# Fitting a minibinder to an arginine-rich patch

An arginine side chain poses two chemical problems at once. Its positive tip pairs with acids and donates hydrogen bonds, while its hydrocarbon stem and flat faces can lie against nonpolar groups. This site on ribosomal-protein-serine acetyltransferase presents several arginines around a glycine-containing loop, and a 63-residue minibinder has to accommodate that mixture.

Target sequence: MFSRPLSHGARLAPLEVWHADELADHMDRAREHIRPWVGPTFVTDDVDGARATLTRYADRRARDAGGLFGIWRDDVLVGGVLFTTFDAAAGTCEVGCWTEPAAQGHGLVTRACTVLLDWALVTRGLHRAEWQCRADNERSAAVARRLGMTLEGVRREAWSFQGDRYDQQLWAVLAHEWRPGP

Starting binder: DPSMVDLWLDYADEQGLDVDDSDDILEEANAFADEYRAANPGSDDSNETIFEKFLAEYEARNQ

Computed backbone of the complex, before any changes:
Amino acid sequence: MFSRPLSHGARLAPLEVWHADELADHMDRAREHIRPWVGPTFVTDDVDGARATLTRYADRRARDAGGLFGIWRDDVLVGGVLFTTFDAAAGTCEVGCWTEPAAQGHGLVTRACTVLLDWALVTRGLHRAEWQCRADNERSAAVARRLGMTLEGVRREAWSFQGDRYDQQLWAVLAHEWRPGP
Amino acid sequence: DPSMVDLWLDYADEQGLDVDDSDDILEEANAFADEYRAANPGSDDSNETIFEKFLAEYEARNQ
């Protein structure tokens, strides 16, 4: 699963602690664009912050509790996808994503999320995958729809950004809904 | 076997379409596939076969 071609020279591969420089460089390009849409601790200001984030996700991966994966174009990090939660005992996970603007429009996030969901729901046998986004994040909601997810609800004023409150959508797909076979 | 999403993404790339402006094609392809499988229970036709049938009708309709 863990290193896959996506399209047009892009590939999906784990983000590891030794990628701290690449993540920091990526954040210098993407930070302000993604800030409204991701958790505040995910946005890093320098290489030390990037290393801390990568270490946190490496620890989660070692405990079968998450994972962080980069979308690489020509060996430059342009976005990523992640398991924000992964609970094999409960049979559930949550998937998230981000990308810099220059990488948009080519379906890279959608392809990457398909890889993660296939691994989680088919290979690992989880039952349910979740997706959350601000209700006004139309691009993120479109990804959830493409993945075949169902909008299960709106959590009123659940997202805080810069002193304002925003509604948050909850989407999910069940294993028996995922990739109906021939 | 590729998913309908994978096939749609490949089609968009081949046609030079902006994926962000092409979600309607995916929605129609999924509806076509749902109808096809409902009308053909027990069929082992692949997603590729079904997507090709969808495209033939889609492209003809948009002439």
């Amino acid at each position: 699963m863990f290193s896959r071609p996506l399209s047009h020279g892009a590939r999906l591969a784990p983000l590891e602690v030794w990628h701290a420089d690449e993540l920091a460089d990526h954040m210098d390009r993407a930070r302000e664009h993604i800030r409204p849409w991701v958790g505040p601790t995910f946005v890093t200001d320098d290489v030390d912050g990037a290393r801390a984030t990568l270490t946190r996700y490496a620890d989660r991966r070692a405990r079968d509790a998450g994972g962080l994966f980069g979308i690489w174009r020509d060996d430059v990090l342009v976005g990523g996808v992640l398991f924000t939660t992964f609970d094999a005992a409960a049979g559930t996970c949550e998937v998230g994503c981000w990308t810099e603007p220059a990488a948009q429009g080519h379906g890279l996030v959608t392809r990457a999320c398909t890889v993660l969901l296939d691994w989680a729901l088919v290979t690992r046998g989880l039952h349910r995958a979740e997706w959350q986004c601000r209700a006004d994040n139309e691009r993120s909601a479109a990804v959830a729809r493409r993945l075949g997810m169902t909008l299960e609800g709106v959590r009123r004023e659940a997202w805080s950004f810069q002193g304002d409150r925003y509604d948050q959508q909850l989407w999910a797909v069940l294993a028996h809904e995922w990739r109906p076979g021939p | 076997d590729p998913s309908m999403v994978d096939l749609w993404l490949d089609y968009a790339d081949e046609q030079g379409l902006d994926v962000d402006d092409s979600d309607d094609i995916l929605e129609e392809a999924n509806a076509f596939a749902d109808e096809y499988r409902a009308a053909n229970p027990g069929s082992d036709d692949s997603n590729e076969t079904i997507f090709e049938k969808f495209l033939a009708e889609y492209e003809a309709r948009n002439q």

The structures and binding effects here are a prediction model's estimates, presumably sensible but never measured.

At the start, binder helix 1 meets target R111 through L9, D10 and D13, while binder S3 and D6 engage target R179. On helix 2, V19 lies along target G105–G107. Binder W8, D20, D23 and L26 gather around target R146.

Each variant is made from the parent, the best design so far. Changes are always to the binder, and residues numbered above 100 are always the target's.

## 1. What do L26E and R37H do in helix 2?

Result: Predicted binding is greatly reduced. L26 rests against R146 in the parent, whereas R37 has no consistent contact. The variant cannot be placed reliably on the target. Losing the nonpolar leucine is a plausible cause, though the two changes are not separated.

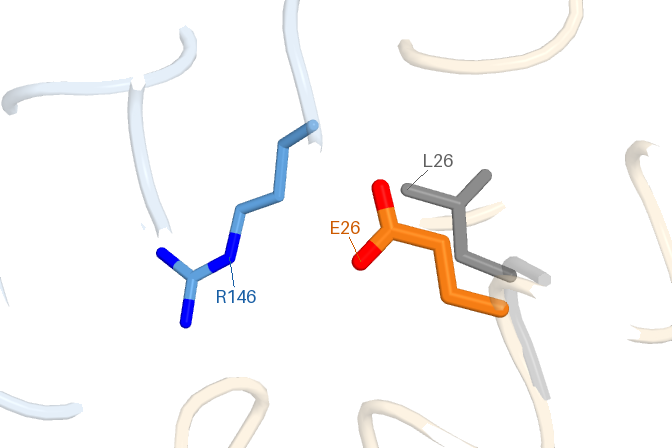
L26E overlaid on the parent's pose, with the old side chain gray, the new one orange and target R146 blue. Here and below, any dashes link polar atoms that lie close in one sampled model; only those that persist from model to model count as bonds in the text.

## 2. How does D23H fare in helix 2?

Result: The variant is far inferior by the score. D23 forms a salt bridge with R146, and with histidine there, no convincing complex emerges. Histidine is mostly neutral, so this single change suggests that the negative charge matters.

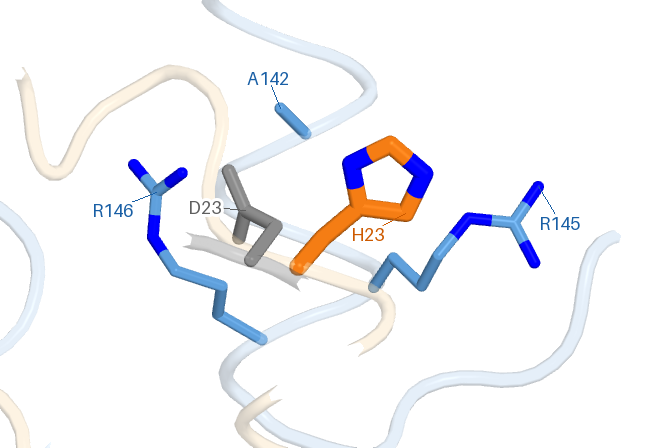
D23H with target A142, R145 and R146.

## 3. What happens with D18F in the loop before helix 2?

Result: Predicted binding is sharply reduced. D18 only grazes G105, yet phenylalanine leaves the binder's position uncertain. So faint a contact does not explain the loss.

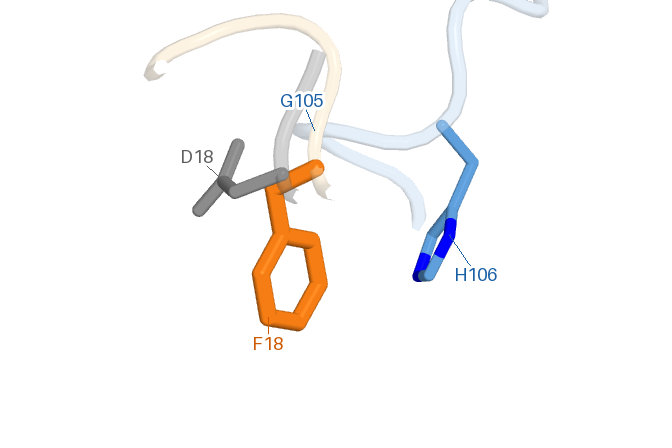
D18F beside target G105 and H106.

## 4. What about D1I and N62Q, near the chain ends?

Result: Predicted binding is improved, and both changes enter the parent. I1 brushes R179 just as D1 does, and position 62, in helix 3, has no lasting contact before or after. The contacts reveal neither the reason nor which change is responsible.

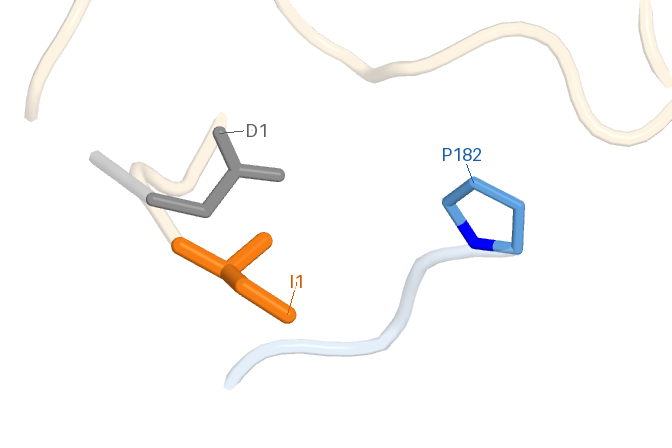
D1I with target P182.

## 5. How do V5T and D13N play out in helix 1?

Result: By the score, this pair is far inferior. In the parent, V5 lies against R146, while D13 touches target H8 and pairs with R111. The variant has no dependable docking position. Added polarity at 5 or lost charge at 13 could account for that.

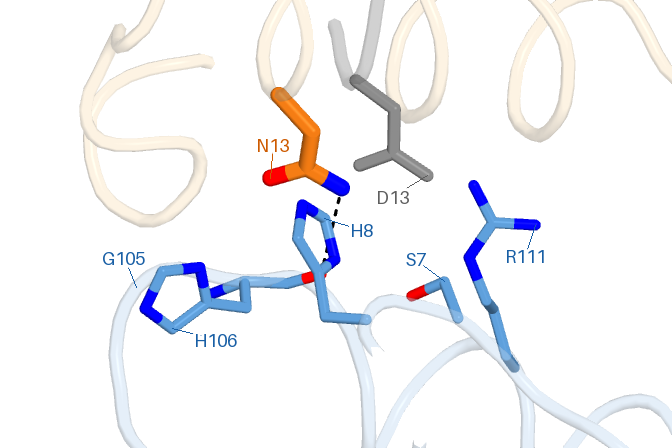
D13N among target S7, H8, G105, H106 and R111.

## 6. What follows from D18F, L26K and R37F together?

Result: Predicted binding is much reduced. The parent's L26 contacts R146, while D18 and R37 merely skim G105 and P182, respectively. No clear binding arrangement survives. Lysine may be repelled by R146, but D18F is already damaging alone in variant 3.

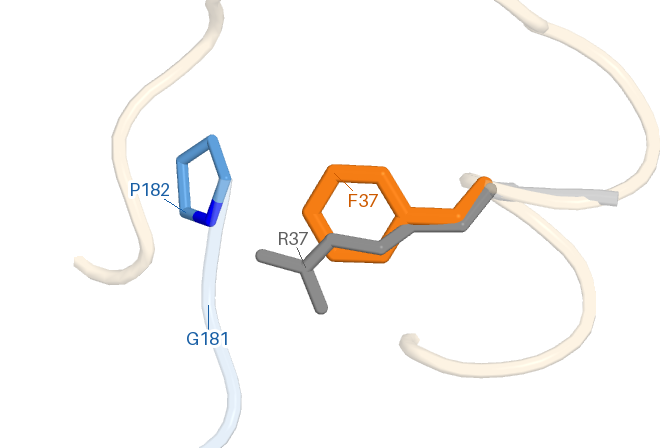
R37F overlaid on the parent's pose, with target G181 and P182.

## 7. Does E27D make a difference in helix 2?

Result: The variant is inferior by the score. E27 just reaches R145, whereas aspartate, one carbon shorter, makes no persistent contact. The charge is the same, so reach may be what counts.

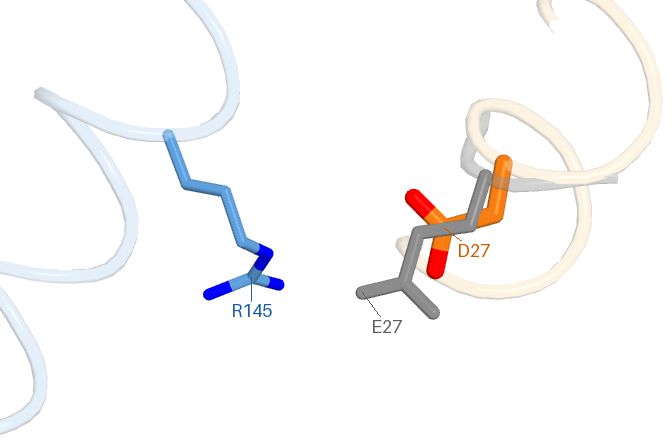
E27D and target R145.

## 8. What do P2Y, L9Y and D20Q do together?

Result: Predicted binding is heavily reduced. In the parent, P2 lightly touches R179, and L9 nestles against T110 and R111. D20 forms salt bridges with R139 and R146 and a hydrogen bond to the G105 backbone. The variant's placement is unresolved, with the neutral side chain at 20 and the larger one at 9 both reasonable suspects.

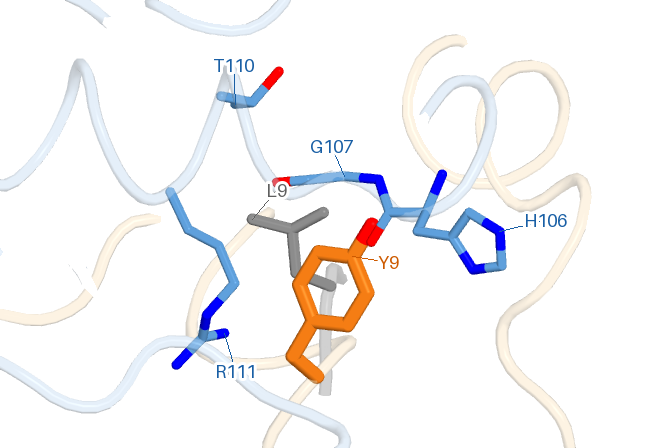
L9Y with target H106, G107, T110 and R111.

## 9. How do V5N, D20W and N47V compare with the parent?

Result: They leave the design far inferior by the score. V5N makes a nonpolar contact with R146 polar, and D20W puts a bulky, uncharged ring where an acid links R139 and R146. N47, in helix 3, has only a glancing contact with P180. The first two changes seem likelier causes, but there is no trustworthy complex to inspect.

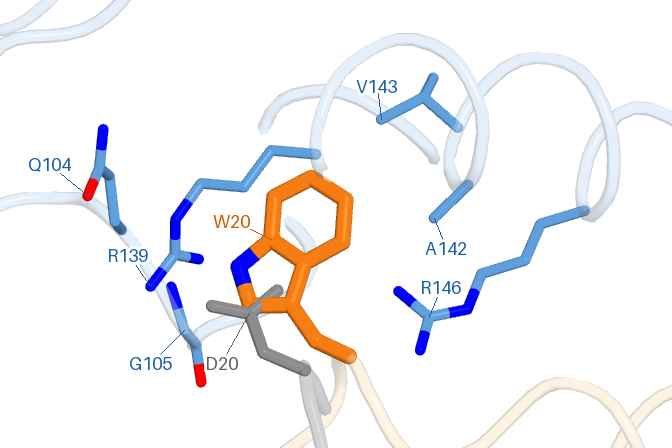
D20W among target Q104, G105, R139, A142, V143 and R146.

## 10. What is the effect of W8L, L17E and R37I?

Result: Predicted binding is strongly reduced. The parent's W8 leans on R146, while loop residue L17 hardly meets G105 and R37 hardly meets P182. The variant finds no well-defined position. Aromatic rings suit arginine, so losing tryptophan may contribute, although it is not tested alone.

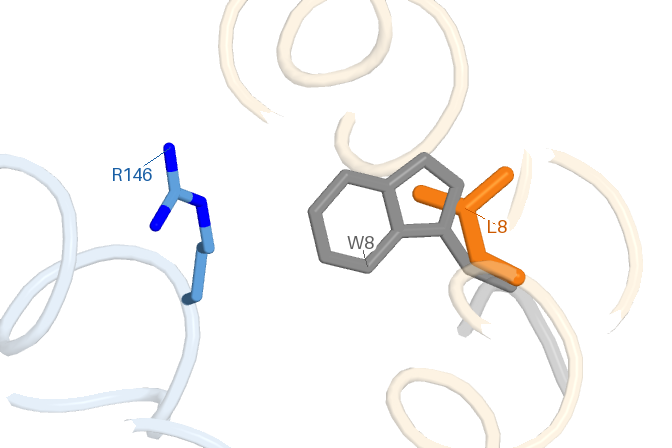
W8L next to target R146.

## 11. Where do L9T and V19S lead?

Result: The score rates this variant far inferior. L9 sits against T110 and R111, and V19 covers G105–G107 while sharing a backbone hydrogen bond with G105. With small polar replacements, the binder cannot be docked with any certainty, perhaps because too much nonpolar surface is gone.

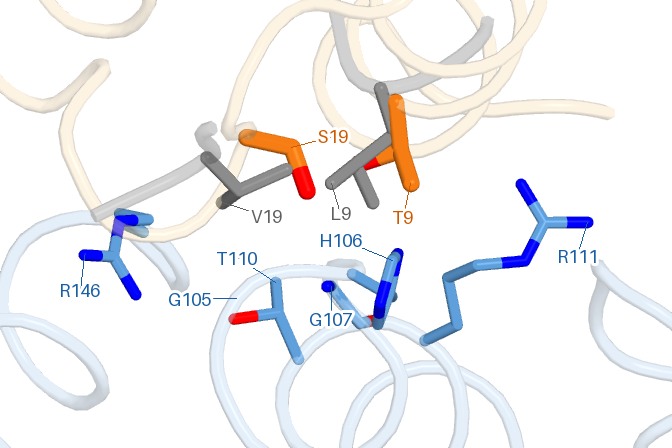
V19S and L9T with target G105–G107, T110, R111 and R146.

## 12. What does D6L do in helix 1?

Result: Predicted binding is improved, and D6L is carried forward. The salt bridge from D6 to R179 disappears, and L6 only brushes T114. Elsewhere, however, I1 now rests against T114 and W178, and P2 against L147. The benefit may therefore be indirect, with closer packing of the binder's N-terminus outweighing the lost charge pair.

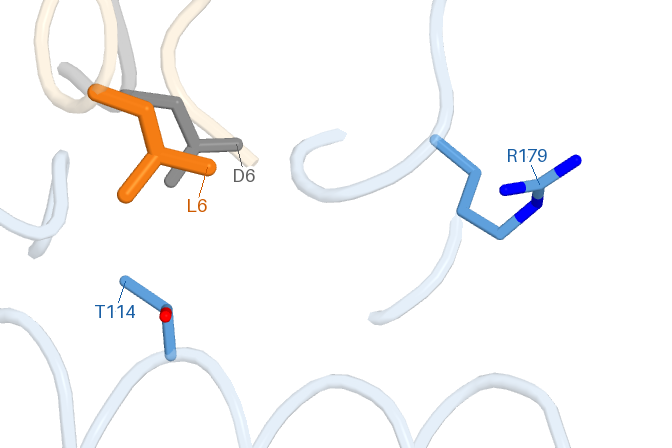
D6L with target T114 and R179.

## 13. How do Y11W, A12V and L26Y fare?

Result: This variant is superior by the score and becomes the parent. Positions 11 and 12, in helix 1, make no regular target contact in either form. Y26 keeps leucine's contact with R146 and adds a hydrogen bond to that residue's backbone. This is the most visible explanation, but contributions from W11 and V12 cannot be excluded.

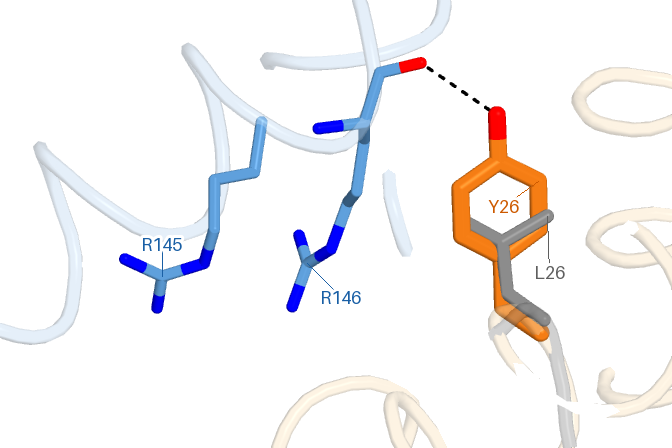
L26Y beside target R145 and R146.

## 14. What comes of L6F, D20E and Y26L?

Result: Predicted binding is greatly reduced. E20 keeps the salt bridge to R139 but loses the one to R146. L26 still touches R146 but lacks tyrosine's hydrogen bond. F6 makes fuller contact with T114, and D23 gains packing against R146. The lost bonds to R146 plausibly outweigh these additions, though no single change can be blamed.

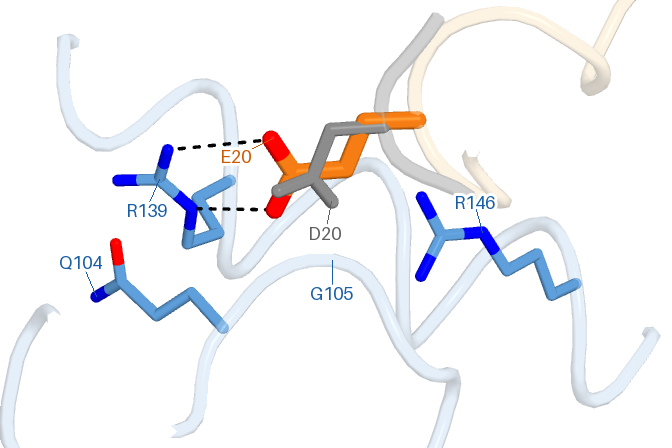
D20E with target Q104, G105, R139 and R146.

## 15. Does V19L matter in helix 2?

Result: It makes the design far inferior by the score. Valine fits along G105–G107, with its backbone hydrogen-bonded to that of G105. Leucine retains only a faint contact with H106, and the binder shifts. Glycines allow a close approach, which the longer side chain may obstruct.

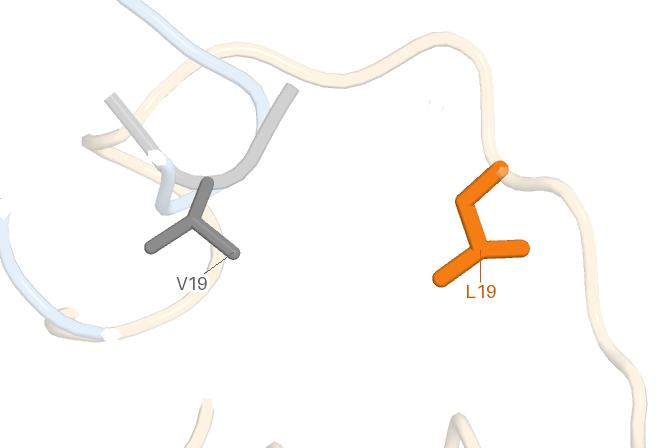
V19L, with the parent binder overlaid on the variant's pose.

## 16. What does L9Y do by itself?

Result: Predicted binding is sharply reduced. L9 contacts T110 and R111, with a backbone hydrogen bond to the latter. Y9 instead lies against H106, G107 and T110 and hydrogen-bonds to T110 and R146, while L6 picks up contact with R111. Meanwhile, V19 loses its bond to G105 and its contacts with H106 and G107. Tyrosine appears to gain its own contacts by crowding valine off the loop.

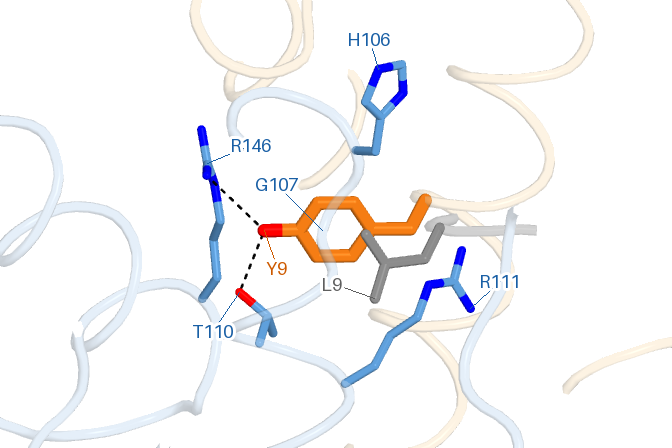
L9Y among target H106, G107, T110, R111 and R146.

## What does this target want from a binder?

The best design is variant 13, which carries D1I, D6L, Y11W, A12V, L26Y and N62Q. It is far superior to the start by the score, and its interface is predicted with confidence.

Final binder: IPSMVLLWLDWVDEQGLDVDDSDDIYEEANAFADEYRAANPGSDDSNETIFEKFLAEYEARQQ

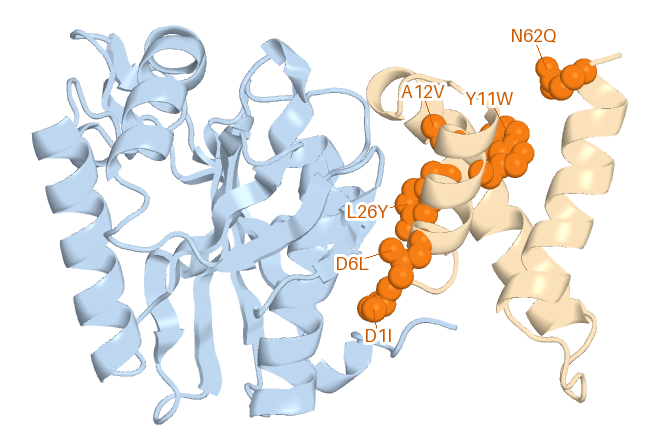
The final complex, with the target pale blue, the binder pale orange and side chains that differ from the start as orange spheres.

The predictions favor surrounding target R146 with both charge and packing. Binder D20 bridges R139 and R146, and D23 also pairs with R146. Nonpolar V5 and aromatic W8 and Y26 lie against the same arginine, with the tyrosine also bonding to its backbone. Nearby, glutamate is preferred to aspartate at binder position 27.

At the glycine loop and the adjoining helix, they favor aliphatic side chains of the proper size: valine at binder position 19 against G105–G107, and leucine at 9 against T110 and R111. Binder D10 supplies the acid for R111, and D13 rests on target H8. At the N-terminus, nonpolar I1 and P2 cover W178, with P2 also meeting L147, and leucine is preferred to a salt-bridging aspartate at 6.

The clearest things to avoid, each computed as a single change, are enlarging 9 to tyrosine or 19 to leucine, replacing the acid at 23 with histidine, and putting phenylalanine at 18. Replacing D20 or W8, putting small polar residues at 5, 9 or 19, and placing a charge at 26 also look unfavorable, although that evidence comes only from combined changes.